User: The target is a bacterial signal transduction histidine kinase dimerisation/phosphoacceptor domain-containing protein.

Target sequence: MPDGGHQLPPALQQDLRSLLHDVRGSVGIVSSTLELLLQEDMHPVAARYLQIVQRQMYRVLMESELFGAYLHFRPEMFESEPSMALSVFTEVQDLIGTNLEVRLPEGTPSPVVRLSPYLLKLIYLAILIPPSGLDPQFPLTFHREGDRWHFAFPWGTSHVMLSKFHWARCILESFDSDLQMEPGRLILSCPAINTSHS

Starting minibinder: MDFFSDDDFLSDFVDFVLSISDVLVDTLFSSVSGEESKRLAKEFKSLRKELKEAREKGDLERAYELAKEILRVIIKFFSLILS

Predicted starting complex, target first:
């Protein structure tokens, strides 16, 4: 984990920060334009191609933001706050056009977690956009253990830890959270928020 | 010699650029039209090849400079297709 023991020269660090900012800006505009275009009537083949391009742009944005966060760029964007974890998940799935089933047992309160919704969005994008190990035949499940929520994403047989998940795990450590590979599952663990006030 | 975090940073940056360059090489740059778009696509593919070679040789400083150039080409490409 980069902990800042040996910092890059300030000019080099600023150059990289500027490049990552420009990538985010340029790709963000393309992504927003694609969102608007996909709201229009168009030939189904064209719509499919634009959806593929849109997901690729979200991959670039997600990896750029995870890498920047991994190097402690823009740390204020990742400060912990209460997040409705499944609402954020639904938002991300709507954004990129995926529909992984979420299995919510009856009587289970919707998870509220102490983790930046921005970071949650990046983690969800990393999981949902290939390359990943996600096995969409099976649902996202979750359970609470004490003061932690555990979200189990169905995972295939490949267990190679992609760089984006290494970056994400390092970032999550700063927020009392973890991303752990298990047989058949990728587990996101994060602090639960108590909601018992009235 | 014990500047392990600096070498890790440069290596991580190169890995990042290679990862996002894989996104662009086969789909986005293969559907370009216009002279400038084709020139940028050719430059991108050449830089990507050089980056992989530099990484393989362990020439991390050269790999880092090539990775920065790839990002600049990517930024130019998106600016071009948006205009």
């Amino acid at each position: 984990m980069p902990d800042g023991g040996h910092q890059l020269p300030p000019a080099l660090q600023q150059d990289l920060r500027s490049l990552l900012h420009d990538v985010r800006g340029s790709v963000g505009i393309v992504s927003s334009t694609l969102e608007l275009l996909l709201q229009e009537d168009m030939h189904p083949v064209a719509a499919r191609y634009l959806q593929i391009v849109q997901r690729q742009m979200y991959r670039v944005l997600m990896e750029s933001e995870l890498f920047g966060a991994y190097l402690h760029f823009r740390p204020e964007m990742f400060e912990s706050e209460p997040s409705m974890a499944l609402s954020v998940f639904t938002e991300v799935q709507d954004l990129i056009g995926t529909n992984l089933e979420v299995r919510l047992p009856e009587g289970t309160p919707s998870p509220v977690v102490r983790l930046s919704p921005y970071l949650l969005k990046l983690i969800y994008l990393a999981i949902l956009i290939p390359p990943s190990g996600l096995d969409p035949q099976f649902p996202l499940t979750f359970h609470r253990e004490g003061d932690r929520w555990h979200f189990a994403f169905p995972w295939g047989t490949s267990h190679v830890m992609l760089s984006k998940f290494h970056w994400a795990r390092c970032i999550l450590e700063s927020f009392d959270s973890d991303l752990q590979m298990e047989p058949g599952r990728l587990i996101l663990s994060c602090p639960a928020i108590n909601t018992s006030h009235s | 010699m014990d500047f392990f975090s600096d070498d890790d940073f440069l290596s991580d940056f190169v890995d990042f650029v290679l990862s996002i360059s894989d996104v662009l090489v086969d789909t986005l740059f293969s559907s370009v039209s216009g002279e400038e778009s084709k020139r940028l696509a050719k430059e991108f593919k050449s830089l990507r090849k050089e980056l992989k070679e530099a990484r393989e040789k362990g020439d991390l400083e050269r790999a880092y400079e090539l990775a920065k150039e790839i990002l600049r080409v990517i930024i130019k490409f998106f600016s071009l297709i948006l205009s």

Model: All structures and binding effects here come from computation, not measurement.

User: Does the Leu24Glu/Phe78Trp mutant gain or lose affinity? Binder Leu24, in helix 1, grazes target Met57, while Phe78, in helix 3, rests against target Ser26, Val27, Val30 and Met57.

Model: It loses a great deal of predicted affinity, so the start remains the working design. No reliable bound structure emerges. A charge or a larger ring may suit this mostly nonpolar patch poorly, but the two effects cannot be separated.

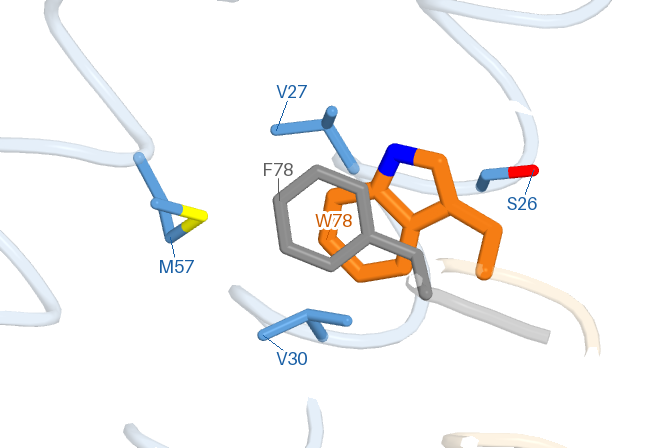
Phe78Trp overlaid on the earlier pose near target Ser26, Val27, Val30 and Met57, with the old side chain gray, the new one orange and target residues blue. Here and below, any dashes link polar atoms that lie close in one sampled model; some don't hold up in repeat predictions, and the text doesn't count them.

User: Is binding lower or higher after Phe9Val/Phe78Leu? Besides that same Phe78, this replaces helix 1's Phe9, which contacts target Leu8, Leu16 and Leu71.

Model: Predicted binding is essentially the same, and neither change is kept. Val9 retains only target Leu8, Leu78 loses target Met57, and binder Leu10 picks up target Leu12. Both positions seem to tolerate smaller hydrophobic residues.

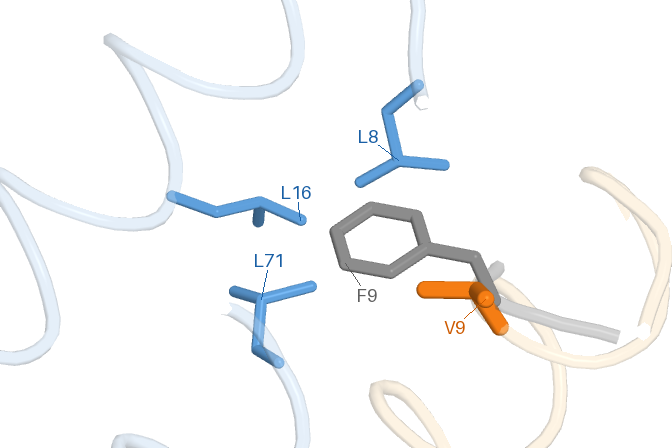
Phe9Val beside target Leu8, Leu16 and Leu71.

User: Say we introduce Val23Gln/Lys68Gln. Val23 in helix 1 touches target Gln56, Arg59 and Val60; Lys68 in helix 3 forms a salt bridge with target Asp15 and touches Leu19. Gain, loss or no real change?

Model: A predicted loss, so both are dropped. The binder's placement becomes uncertain. Neutral glutamine cannot preserve the salt bridge, and it may be too long at position 23.

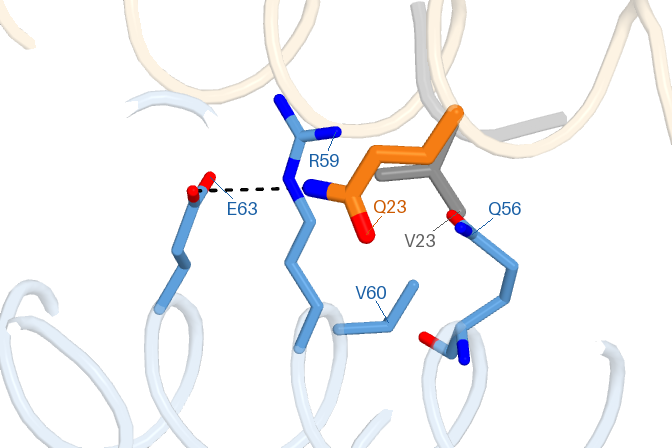
Val23Gln with target Gln56, Arg59, Val60 and Glu63.

User: True or false: Leu71Val, at a helix 3 residue lying against target Leu19, alters binding very little.

Model: True, as modelled, and the working design keeps leucine. The shorter valine only brushes target Leu19 and Val23. New contacts elsewhere, including binder Phe13 against target Leu19, may compensate.

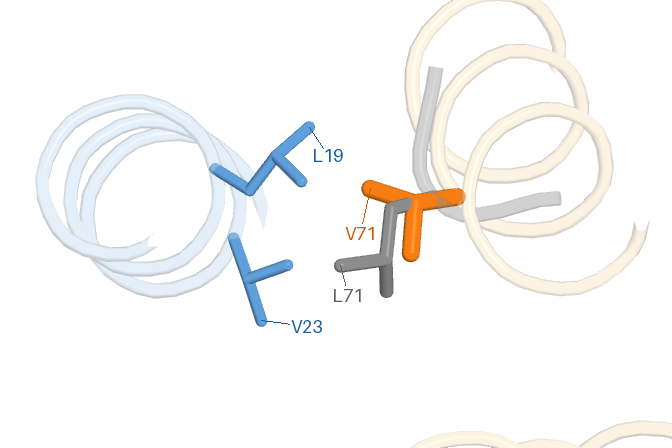
Leu71Val beside target Leu19 and Val23.

User: Does Val23Thr make it bind better? This is again the valine against target Gln56, Arg59 and Val60.

Model: Yes, predicted binding goes up, and this becomes the working design. Thr23 keeps all three neighbours, binder Leu24 gains target Val60, and binder Ser19 loses a hydrogen bond to target Arg59. Unlike glutamine, threonine preserves valine's compact, branched shape, and its hydroxyl may suit these partly polar surroundings.

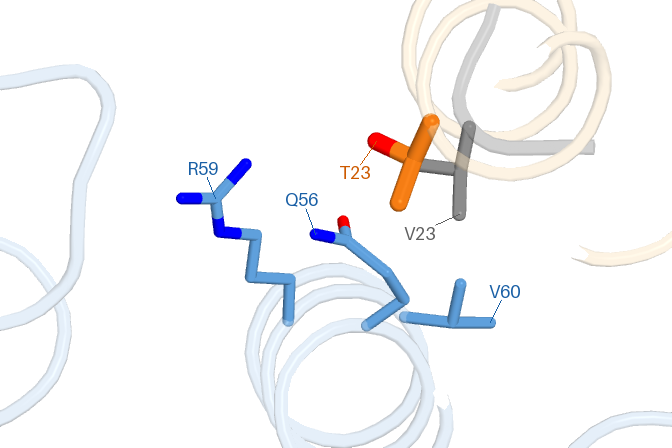
Val23Thr with target Gln56, Arg59 and Val60.

User: In helix 3, Leu71 now touches target Val23, and Ile75 touches target Asp22 and Val23. Tell me whether Leu71Tyr/Ile75Phe gains or loses affinity.

Model: It loses predicted affinity and is set aside. There is no dependable model of the new contacts, but two aromatic rings a turn apart could crowd the opposing target helix.

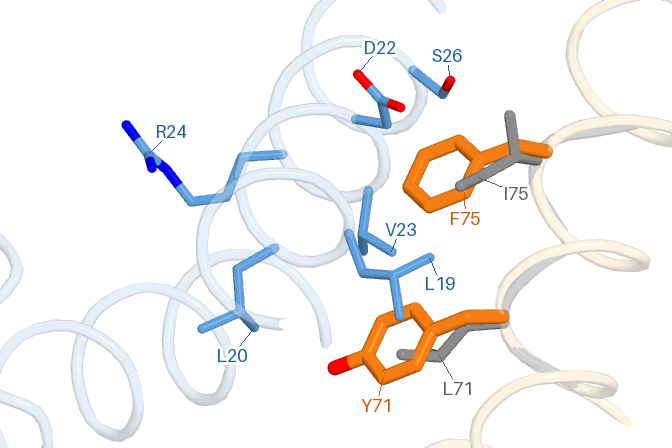
Leu71Tyr/Ile75Phe overlaid on the earlier pose near target Leu19, Asp22 and Val23.

User: Binder Phe4 sits in a loop against target His6. Is binding lower or higher after Phe4Tyr?

Model: Lower in the prediction, so phenylalanine stays. Tyr4 instead meets target Gly5, Leu8 and Tyr70, and binder Thr23 gains a hydrogen bond to target Arg59. These contacts do not explain the decline.

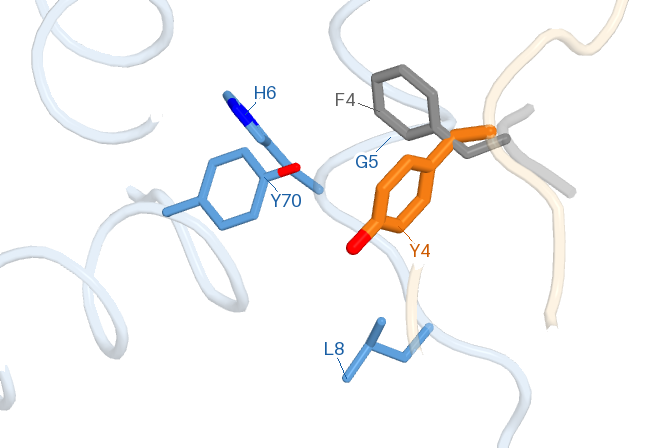
Phe4Tyr with target Gly5, His6, Leu8 and Tyr70.

User: Suppose Lys68Gly removes the side chain that pairs with target Asp15 and leans on Leu19. Gain, loss or no real change?

Model: A large predicted loss, so lysine stays. The mutant has no convincing docked arrangement. Glycine gives up both charge and packing and tends to destabilize helices, any of which could contribute.

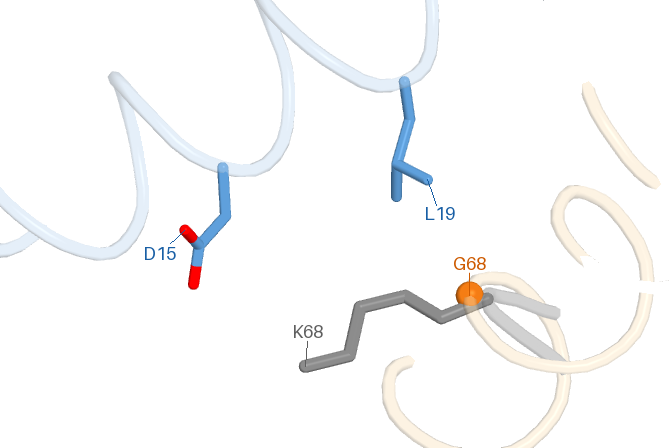
Lys68Gly beside target Asp15 and Leu19.

User: Binder Phe4 touches target His6, and Ser19 in helix 1 hydrogen-bonds to target Glu63. True or false: Phe4Leu/Ser19Phe makes little difference.

Model: False; predicted binding deteriorates, and the pair is discarded. How the mutant sits is unclear. Replacing serine's hydroxyl with a bulky ring beside a charged glutamate could be costly, though the loop change may also matter.

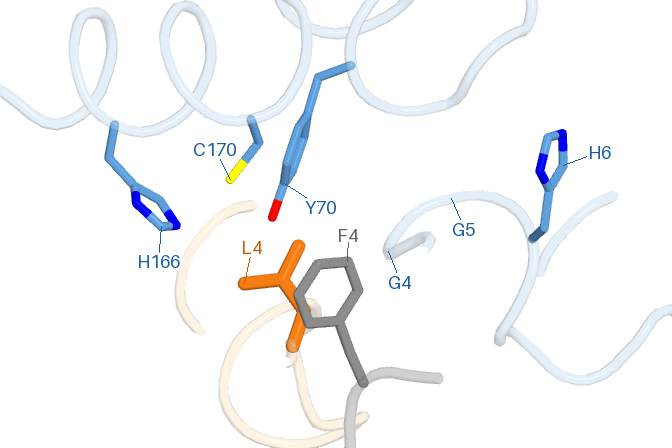
Phe4Leu near target His6, Tyr70, His166 and Cys170.

User: Does Phe4Met/Phe16His improve binding? Along with that loop residue, it replaces helix 1's Phe16, nestled among target Leu20, Glu63, Ser64, Phe67 and Trp167.

Model: No, it is expected to bind worse, and the working design stands. The binder shifts, with Met4 touching target Tyr70 and making a backbone hydrogen bond to His6. Binder His16 hydrogen-bonds to target Glu63 and keeps Trp167, but loses Leu20, Ser64 and Phe67. The smaller, polar ring may fill this pocket poorly, although its effect is not isolated.

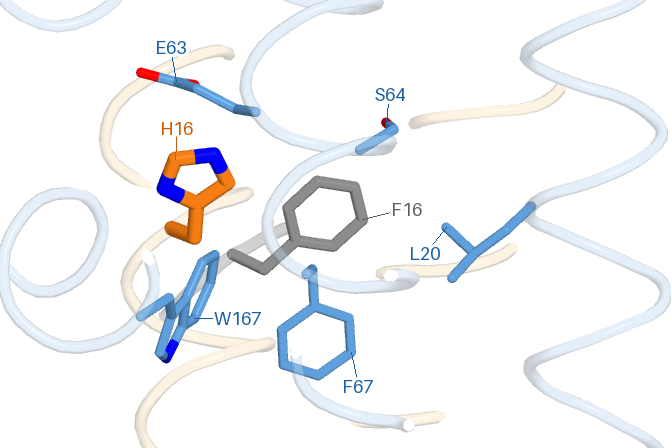
Phe16His among target Leu20, Glu63, Ser64, Phe67 and Trp167.

User: Does Asp15Glu/Val32Ala gain or lose affinity? Binder Asp15, in helix 1, skims target Ser163 and Trp167; loop residue Val32 has no steady target contact.

Model: It gains predicted affinity, and both changes carry forward. Glu15 skims the same residues, Ala32 makes no lasting contact, and binder Thr27 and Phe78 lose packing against target Gln56 and Ser26, respectively. The contacts leave the gain unexplained.

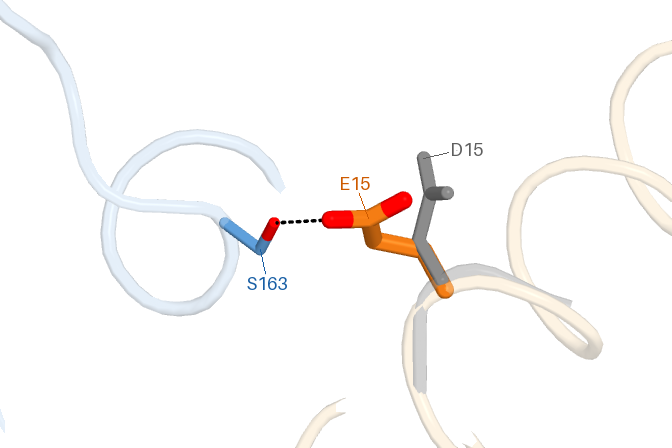
Asp15Glu beside target Ser163.

User: Is binding lower or higher after Met1Asn/Leu82Val? The binder's terminal Met1 has no regular target partner, while Leu82 in helix 3 meets target Ile29 and Val30.

Model: Computed binding is lower, so neither is adopted. Asn1 remains unengaged and Val82 keeps both neighbours. Valine may pack less snugly or weaken the helix end, but the contacts show no clear cause.

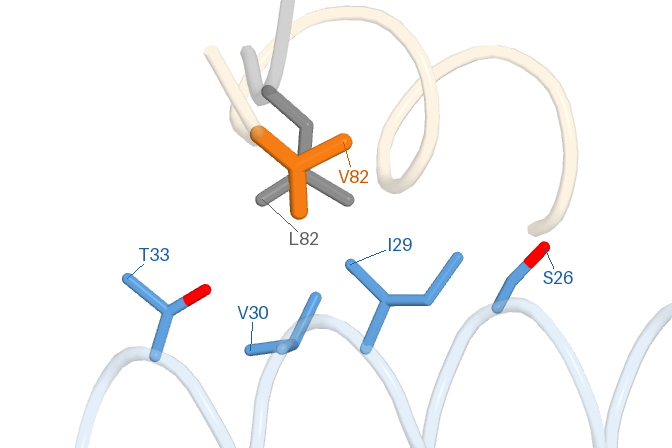
Leu82Val with target Ser26, Ile29, Val30 and Thr33.

User: Say we make Leu28Ile/Ile75Val. Leu28 in helix 1 currently lacks a steady target contact, and Ile75 rests on target Asp22 and Val23. Gain, loss or no real change?

Model: A predicted gain, giving a new working design. Ile28 still has no partner, Val75 keeps both, and binder Phe78 loses target Val27. A smaller residue at 75 may fit more comfortably, but neither change can take sole credit.

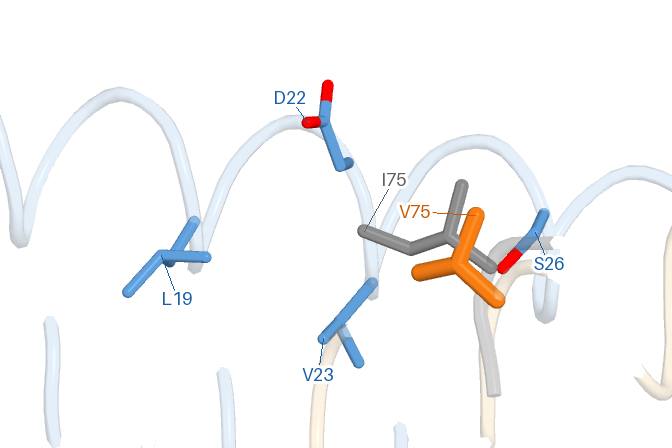
Ile75Val with target Leu19, Asp22, Val23 and Ser26.

User: True or false: Met1Asn/Phe16Tyr/Ser79Asn hardly affects binding. Binder Met1 is unengaged, Phe16 occupies the target's Leu20, Glu63, Ser64, Phe67 and Trp167 pocket, and Ser79 in helix 3 grazes target Ser26.

Model: False; modelled binding improves, and all three are kept. Tyr16 preserves the pocket contacts and adds a hydrogen bond to target Ser64, while Asn1 and Asn79 add no partners. Binder Ser19 and Thr23 gain hydrogen bonds to target Arg59. Adding a hydroxyl without sacrificing the large ring plausibly helps, though tyrosine is not tested alone.

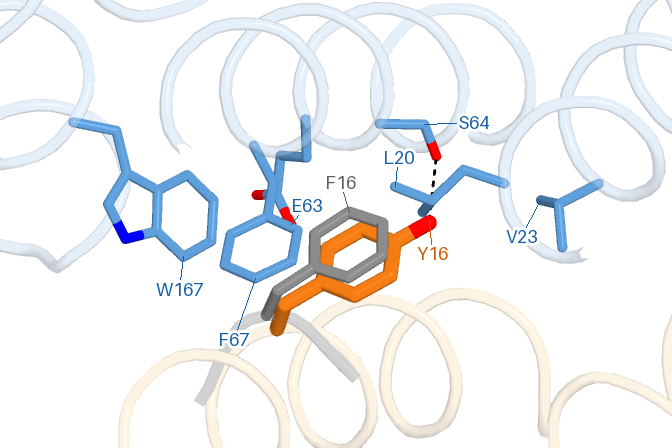
Phe16Tyr among target Leu20, Glu63, Ser64, Phe67 and Trp167.

User: Does Asp12Glu/Ser31Phe make it bind better? Both lie in helix 1, where Asp12 touches and hydrogen-bonds to target Tyr70 and Ser31 has no consistent target contact.

Model: Yes, predicted binding rises, and both join the working design. Phe31 reaches target Tyr49 and Val53, whereas Glu12 loses the hydrogen bond and makes only glancing contacts. Binder Phe3 gains target Cys170, and Phe4 gains target Ser163 and Lys164. The hydrogen bonds to target Arg59 disappear, as does Tyr16's contact with target Trp167. New packing at both ends of the helix may outweigh those losses, but each change's share is unknown.

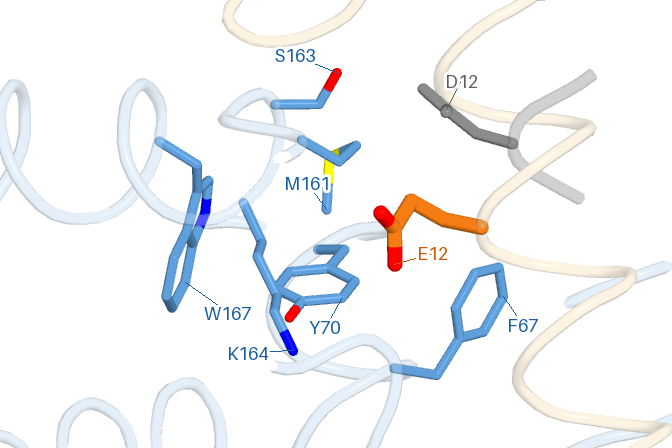
Asp12Glu near target Phe67, Tyr70, Ser163 and Lys164.

User: Which design is best overall?

Model: This working design, predicted to bind far better than the start. It carries Met1Asn/Asp12Glu/Asp15Glu/Phe16Tyr/Val23Thr/Leu28Ile/Ser31Phe/Val32Ala/Ile75Val/Ser79Asn.

Final sequence: NDFFSDDDFLSEFVEYVLSISDTLVDTIFSFASGEESKRLAKEFKSLRKELKEAREKGDLERAYELAKEILRVIVKFFNLILS

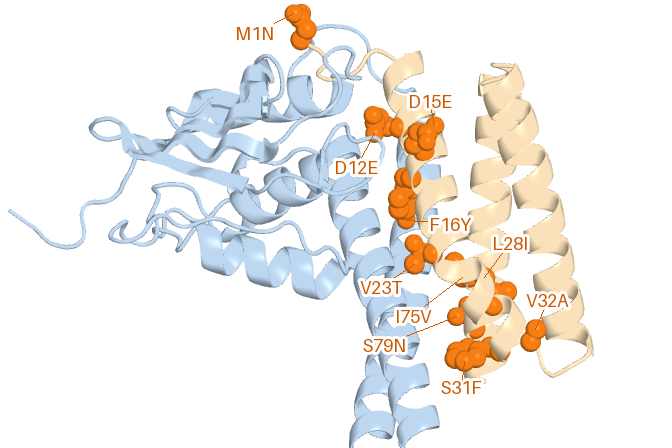
The final complex, with the target pale blue, the binder pale orange and side chains that differ from the start as orange spheres.

User: What does this target want from a binder?

Model: The predictions favor a largely hydrophobic face built from helices 1 and 3, with a few polar partners. On helix 1, Phe9 and Phe13 cover target Leu16 and Phe67. Position 16 suits a large aromatic ring, with tyrosine also bonding to target Ser64. Small, polar Ser19 pairs with target Glu63, compact Thr23 fits by target Gln56 and Val60, and aromatic Phe31 extends the face to target Tyr49 and Val53. In the leading loop, position 4 favors phenylalanine over tyrosine.

On helix 3, they favor keeping Lys68 by target Leu19, modest aliphatic residues at 71 and 75 against target Val23, and hydrophobic Phe78 and Leu82 around target Val30.

They argue most directly against glycine at 68. With less certainty, because these changes come in pairs, they also disfavor histidine at 16, glutamine at 23 or 68, glutamate at 24, bulky rings at 19, 71 and 75, tryptophan at 78 and valine at 82.